The target is a capsid protein from Chitinophagaceae, or possibly one domain of it. Its binding site is a stretch of helices and loops where hydrophobic side chains lie among polar ones.

Target sequence: MGRISKKGSIGSISGTVNDVVLSEWNNIPVVRSRPKRTNKPATNGQQVQQGKMATAVKFATAVKKVFAVGFQDFAVKMSGYNAGTRDLLFNGITGESPNYSINYKLVFVSRGRLHTEANATARAAPGQVTFTWTYEVAENVAADDKALLVVYCEALGACLFTLKGPDRSTGTASISVARFKGYEVQTWLAFISPDGANTSPSVYTGAVTIS

Starting design, a 69-residue minibinder: NKKAFKKLRKKALKMLQKAKSEFEVLDALQIFKKAWADFEKEGGDGDDDDNEEVLEEFVSALLRFARKQ

Predicted starting complex, target first:
Amino acid sequence: MGRISKKGSIGSISGTVNDVVLSEWNNIPVVRSRPKRTNKPATNGQQVQQGKMATAVKFATAVKKVFAVGFQDFAVKMSGYNAGTRDLLFNGITGESPNYSINYKLVFVSRGRLHTEANATARAAPGQVTFTWTYEVAENVAADDKALLVVYCEALGACLFTLKGPDRSTGTASISVARFKGYEVQTWLAFISPDGANTSPSVYTGAVTIS
Amino acid sequence: NKKAFKKLRKKALKMLQKAKSEFEVLDALQIFKKAWADFEKEGGDGDDDDNEEVLEEFVSALLRFARKQ
């Protein structure tokens, strides 16, 4: 019987699959509209109005658990969630009323003292995002730091992420995002120490469309 | 010029208190951010603790709209 093998076994290394977390703006765990015309028609006038009012709120809510970890160094008199939201409001919002939007190039999902590797990129693969980076031995770099991967789908208001990706020394990591098939997503890479106590600043690795 | 900055900060806070949407929070925030940037560009200094408290009020206001969803 495989019950015990999952929980208490050595599966923690393969647990990058088990540690992938879906976070959604409206607290619904499933991707809402993937099977059909992905975009809801304008028949939902009330929901369209709410959506128009909620760009920054949708993002902050979807990445709340990431902010809690990535901004933990700033959680002295506030939560990491509040600290990440503060950073988003100050640095990541562009435009003017009523056309506010998020400039994802200016968004940090983590700010910490570890080093972030140069030349980080992300690409789509079937149902996946694959990140690559150049691993170099340096100060504030440990070979066993874990990749922290974040994928946000604006159209769905949903985030898929892991805080326990492959080791930094591997130079590559993939995250399953089959729920986002057919959508453009925004991607970030950071690193987290094995004990979870330290993170790096995140790098925006661009937008990709999931196939 | 600290006086002009404090007037704009107060205006932004009044706008925030009346805000009924995320957009109105962002409108008020832009006034505050511009005033703060102009104050620093002119060599202004000080009030960092007060400015941080104001930013926390903007965060709290935004997150209240998240709870009303």

The binder's second helix runs past the target's Val57, Leu89, Phe90 and a loop carrying Tyr100, while its third helix lies across target residues including Asn82, Thr85 and Arg86. Each mutant makes one edit to the current lead, the best binder so far. All structures and binding effects described here come from computation, not laboratory measurement.

## Mutant 1: Q30M

The binder's Gln30, in helix 2, hydrogen-bonds to the backbone of the target's Gly95 and rests against Tyr100. With Q30M in place, predicted binding is stronger than for the starting design, and this mutant becomes the current lead.

Methionine gives up the hydrogen bond, keeps Tyr100 and reaches the target's Ile93. Its flexible, nonpolar chain probably suits these hydrophobic neighbors better than an amide does. Elsewhere, the binder's Glu56 gains a salt bridge to the target's Arg86.

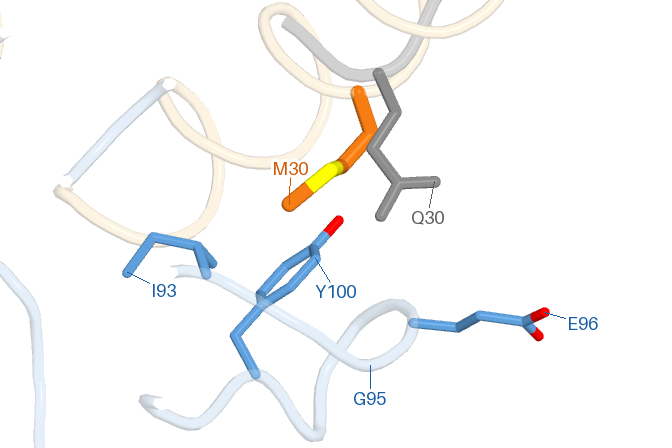
Q30M, with the old side chain in gray, the new one in orange, and target residues Ile93, Gly95, Glu96 and Tyr100 in blue. Here and below, any dashes link polar atoms that lie close in one sampled model; the text follows the consensus of the predictions, so the two can differ.

## Mutant 2: N51R

The binder's Asn51, in helix 3, makes no lasting contact with the target. Predicted affinity goes up with N51R, so the current lead now carries both Q30M and N51R.

Arginine reaches the target's Phe90, and the neighboring binder residue Glu52 settles against the target's Arg86. Length is the likely advantage: arginine can span the gap and lay its chain or flat, charged tip against an aromatic ring.

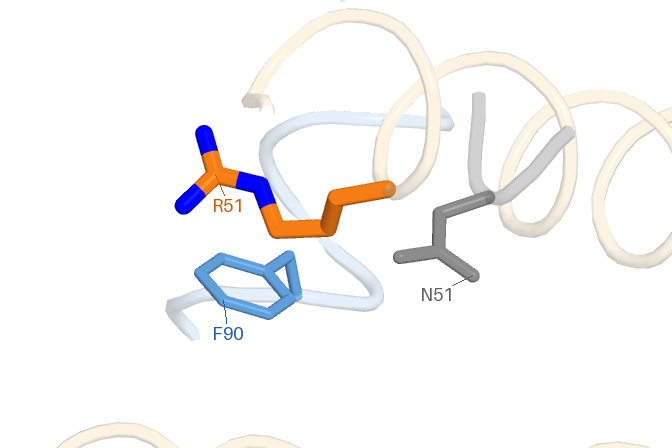
N51R beside the target's Phe90.

## Mutant 3: K33Y

The binder's Lys33, in helix 2, lies against the target's Phe90 and hydrogen-bonds to the backbone of Leu89, Phe90 and Ile93. With K33Y, predicted binding weakens sharply, and the lead keeps its lysine.

The mutant cannot be placed reliably on the target, so its contacts are unknown. Lysine's amine can serve several backbone carbonyls where a target helix ends, an arrangement that a rigid tyrosine with one hydroxyl probably cannot reproduce.

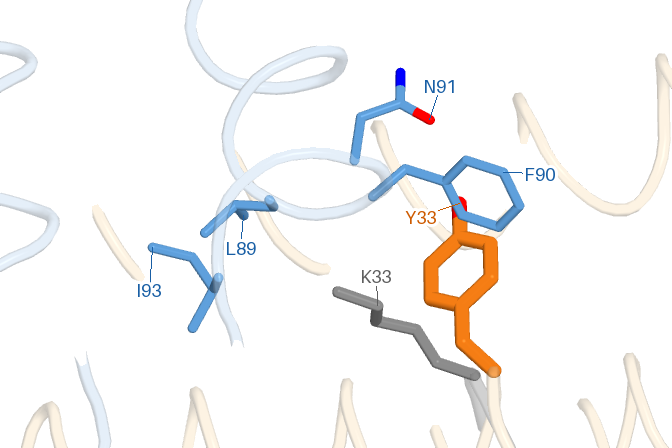
K33Y laid onto the earlier design's pose, near the target's Leu89, Phe90, Asn91 and Ile93.

## Mutant 4: E22S

The binder's Glu22, in helix 2, touches the target's Met53, Ala54 and Val57 and hydrogen-bonds to the backbone of Ala54, Ala56 and Val57. The modelled grip of the E22S variant loosens greatly, and the edit is dropped.

Serine only grazes Met53, and a new contact between the binder's Phe23 and the target's Gln49 does not compensate. Serine likely lacks both the reach and the carboxylate needed to engage those backbone amides.

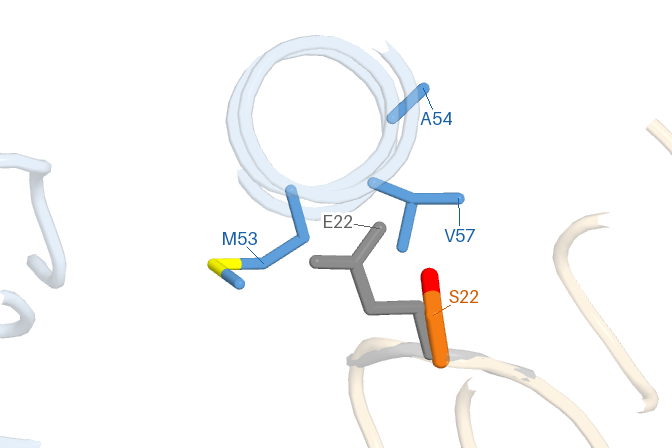
E22S with the old binder laid onto the new pose, near the target's Met53, Ala54 and Val57.

## Mutant 5: L26H

The binder's Leu26, in helix 2, sits against the target's Tyr100. With L26H in place, predicted binding is far weaker than for the current lead, which stays unchanged.

No trustworthy binding arrangement emerges. The site probably needs a nonpolar side chain here, since burying histidine's ring nitrogens without hydrogen-bond partners is costly.

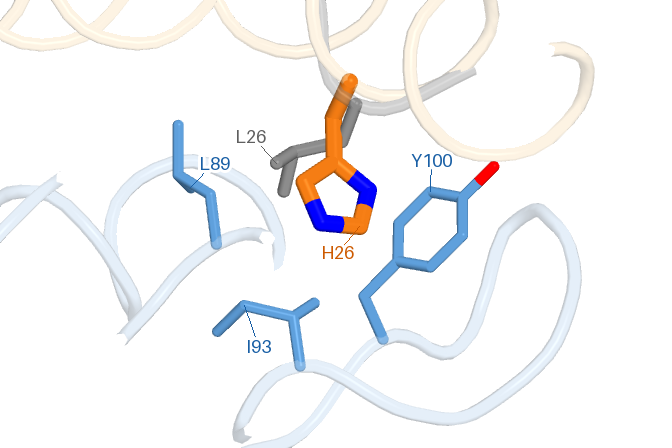
L26H laid onto the earlier design's pose, near the target's Leu89, Ile93 and Tyr100.

## Mutant 6: L55F

The binder's Leu55, in helix 3, nestles against the target's Arg86 and Phe90. Computed affinity goes down with L55F, and leucine stays.

Phenylalanine touches the same residues, but binder helix 2 suffers. Its Met30 leaves the target's Thr94, its Trp36 leaves Phe90, and its Lys33 loses the hydrogen bond to Ile93. The larger ring may disturb the fit around Phe90, a reminder to look beyond the edited residue.

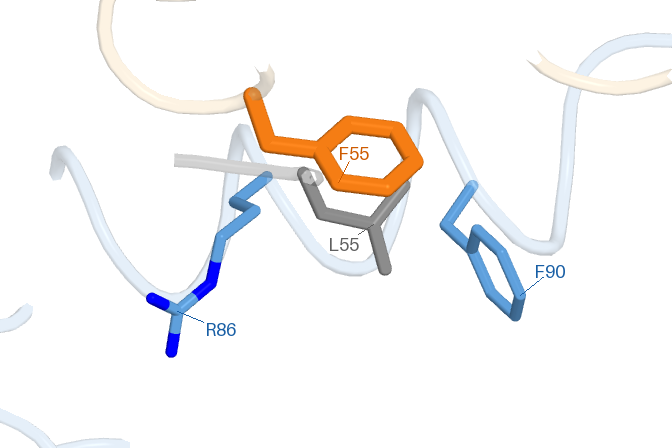
L55F beside the target's Arg86 and Phe90.

## Mutant 7: R51I

The binder's Arg51 leans on the target's Phe90. With R51I, predicted binding weakens greatly, so arginine is retained.

Isoleucine finds no stable contact, and the binder's Met30 and Trp36 lose touch with the target's Thr94 and Phe90, respectively. Like the original asparagine, isoleucine appears too short, suggesting that hydrophobicity cannot replace reach.

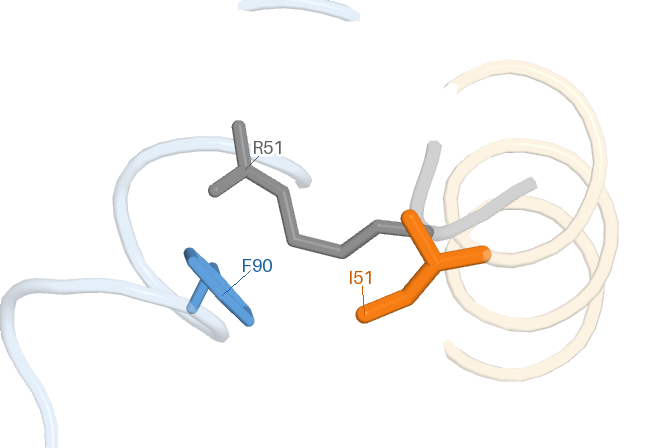
R51I near the target's Phe90.

## Mutant 8: E22H

In the current lead, the binder's Glu22 lies along the target's Met53, Ala54 and Val57, hydrogen-bonding to the nearby backbone. The predicted grip of the E22H variant loosens markedly, and glutamate stays.

Histidine keeps only the Met53 contact. The binder's Phe23 trades the target's Tyr100 for Gln49, while its Leu26 picks up Met53. Both serine and histidine lose the backbone hydrogen bonds, which points to a need for a well-placed carboxylate rather than polarity alone.

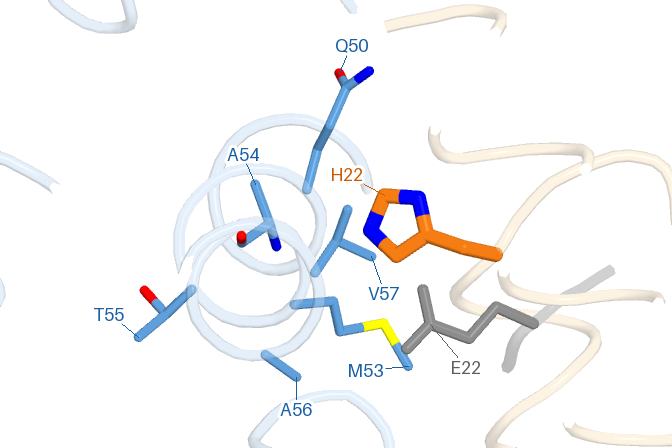
E22H near the target's Gln50 and Met53 through Val57.

## Mutant 9: L26Q

This edit puts an amide where the binder's Leu26 meets the target's Tyr100. With L26Q in place, computed binding is much weaker than for the current lead, and the edit is set aside.

As with histidine, the position of the binder is uncertain. Glutamine is flexible and comfortable in helices, so polarity is the likelier problem shared by the two replacements.

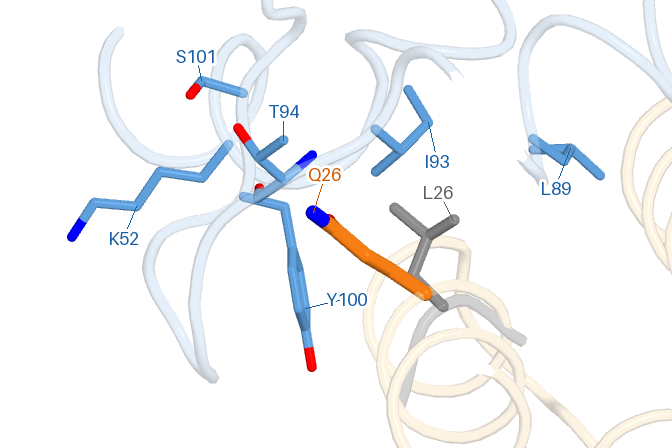
L26Q laid onto the earlier design's pose, among target residues including Leu89, Ile93 and Tyr100.

## Mutant 10: L29I

The binder's Leu29, in helix 2, contacts the target's Leu89. Predicted affinity falls steeply with L29I, and the lead is unchanged.

Isoleucine still touches Leu89, while the binder's Met30 loses the target's Thr94. So small a change in contacts does not explain the size of the effect. Isoleucine branches closer to the backbone, which might strain the helix or alter its fit.

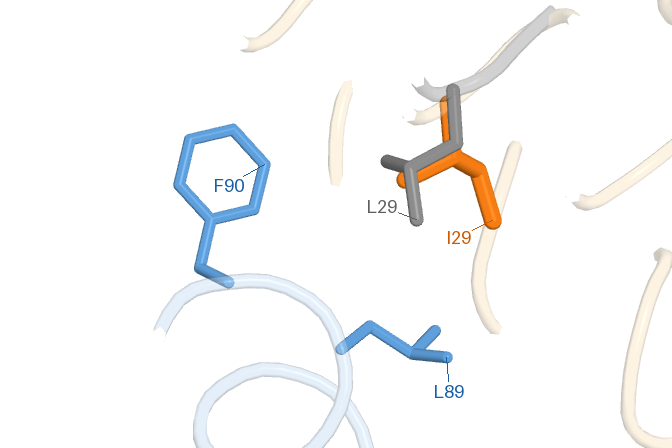
L29I with the old binder laid onto the new pose, beside the target's Leu89 and Phe90.

## Mutant 11: L62N

The binder's Leu62, in helix 3, touches the target's Val57 and Leu89. With L62N, modelled binding weakens severely, so leucine remains.

The complex no longer has a dependable predicted arrangement. Asparagine resembles leucine in outline, but its amide is probably a poor partner for two purely hydrocarbon side chains.

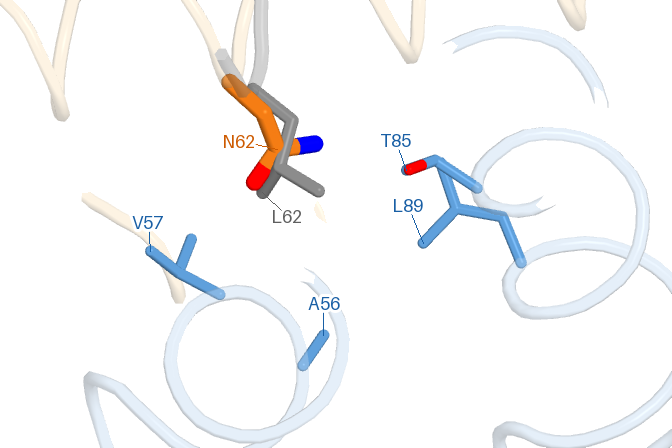
L62N laid onto the earlier design's pose, near the target's Ala56, Val57, Thr85 and Leu89.

## Mutant 12: L55P

Here proline replaces the binder's Leu55, which contacts the target's Arg86 and Phe90. The computed grip of the L55P variant loosens, and the edit is not kept.

Proline holds neither contact. The binder's Glu52 also stops resting against the target's Arg86, its Met30 leaves Thr94, and its Lys33 loses the hydrogen bond to Ile93. Proline probably fills too little space and, lacking a backbone NH, may distort the helix.

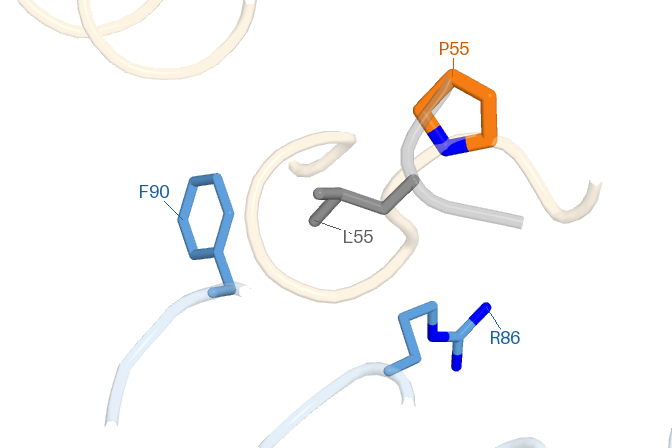
L55P near the target's Arg86 and Phe90.

## Mutant 13: L55D

This edit brings a negative charge to the binder's Leu55 position, against the target's Arg86 and Phe90. With L55D in place, predicted binding is far weaker than for the current lead, which is retained.

Aspartate touches both residues but forms no salt bridge, and the binder shifts. Its Leu29 and Phe32 meet the target's Phe90, while its Glu22 loses Val57 and its Phe23 loses Pro98. Taken together, the three replacements suggest that this spot prefers a medium-sized, nonpolar, helix-friendly residue, despite the positive charge next door.

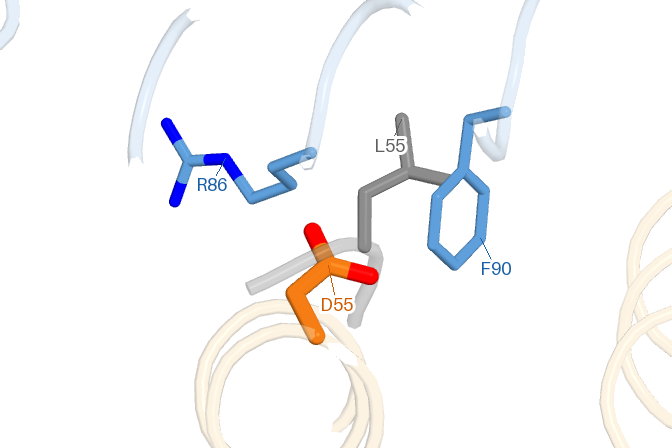
L55D beside the target's Arg86 and Phe90.

## Mutant 14: L62Q

Glutamine replaces the binder's Leu62, the partner of the target's Val57 and Leu89. Expected affinity drops sharply with L62Q, and leucine is kept.

Again, the binder cannot be positioned with confidence. An amide longer than asparagine offers no rescue, so the patch likely needs hydrophobic character.

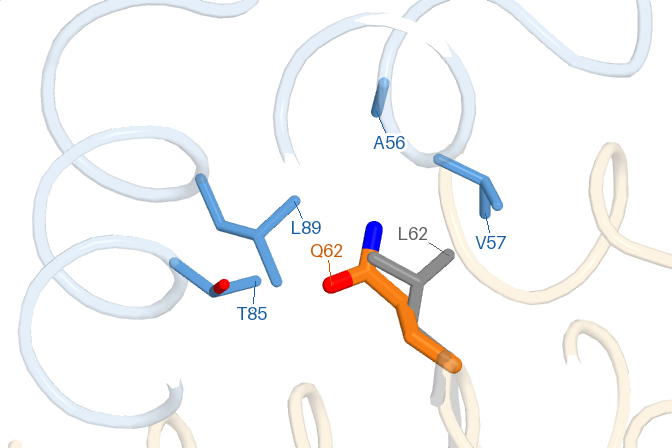
L62Q laid onto the earlier design's pose, near the target's Ala56, Val57, Thr85 and Leu89.

## Mutant 15: F23K

The binder's Phe23, in helix 2, lies against the target's Ser97, Pro98 and Tyr100. With F23K, predicted binding improves, and the edit joins Q30M and N51R in the current lead.

Lysine keeps only Pro98, so the contacts do not explain the gain. Possibly this position is exposed enough that a flexible, water-friendly side chain fits more easily than a bulky ring.

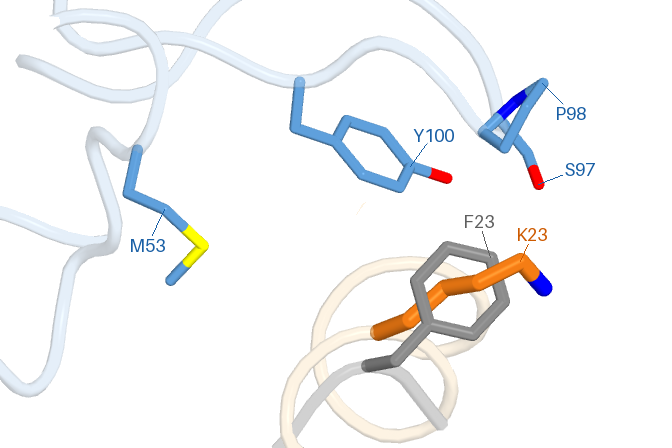
F23K near the target's Met53, Ser97, Pro98 and Tyr100.

## Mutant 16: F65V

The binder's Phe65, in helix 3, just brushes the target's Val57. The predicted grip of the F65V variant neither tightens nor loosens appreciably, and the lead keeps phenylalanine.

Valine makes no persistent contact. The binder's Ala66 now touches the target's Val57, while its Glu22 no longer rests against that residue. Position 65 probably contributes little directly to the interface.

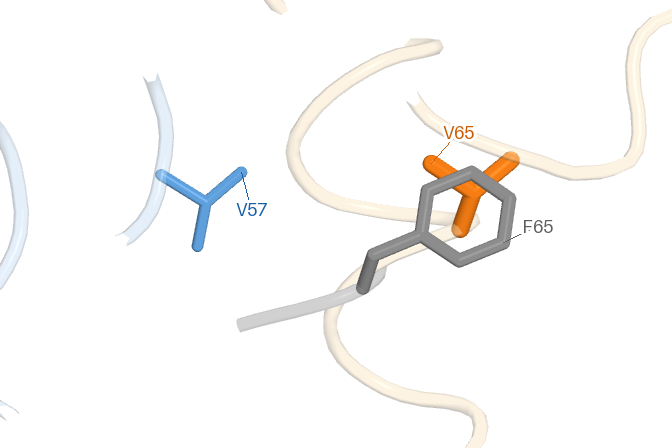
F65V near the target's Val57.

## What this target wants from a binder

The best design combines F23K, Q30M and N51R. It is predicted to bind far better than the starting design, and its interface is modelled with confidence.

Final sequence: NKKAFKKLRKKALKMLQKAKSEKEVLDALMIFKKAWADFEKEGGDGDDDDREEVLEEFVSALLRFARKQ

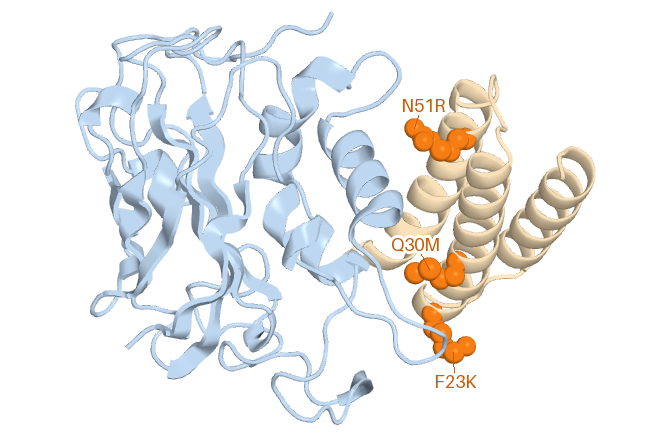
The whole final complex, with the target in pale blue, the binder in pale orange and the side chains that differ from the start as orange spheres.

The predictions favor a hydrophobic center, with leucines at binder positions 26, 29, 55 and 62 covering the target's Val57, Leu89, Phe90, Ile93 and Tyr100. Methionine at binder position 30 extends this surface along the target's Ile93, Thr94 and Tyr100.

Around that center, they favor long, charged binder side chains: Glu22 for the target backbone at Ala56 and Val57, Lys33 for the backbone at Leu89, Phe90 and Ile93, and Arg51 to reach Phe90. Lysine is preferred to phenylalanine at binder position 23, while position 65 tolerates valine. The binder's Asp27 also hydrogen-bonds to the target's Ser97 and Tyr100, and its Glu52 and Glu56 form salt bridges with Arg86, though these residues were never varied.

The predictions argue against polar residues at binder positions 26, 55 and 62, a bulky ring or proline at 55, isoleucine at 29 or 51, and replacements at 22 or 33 that cannot supply the hydrogen bonds to the target's backbone.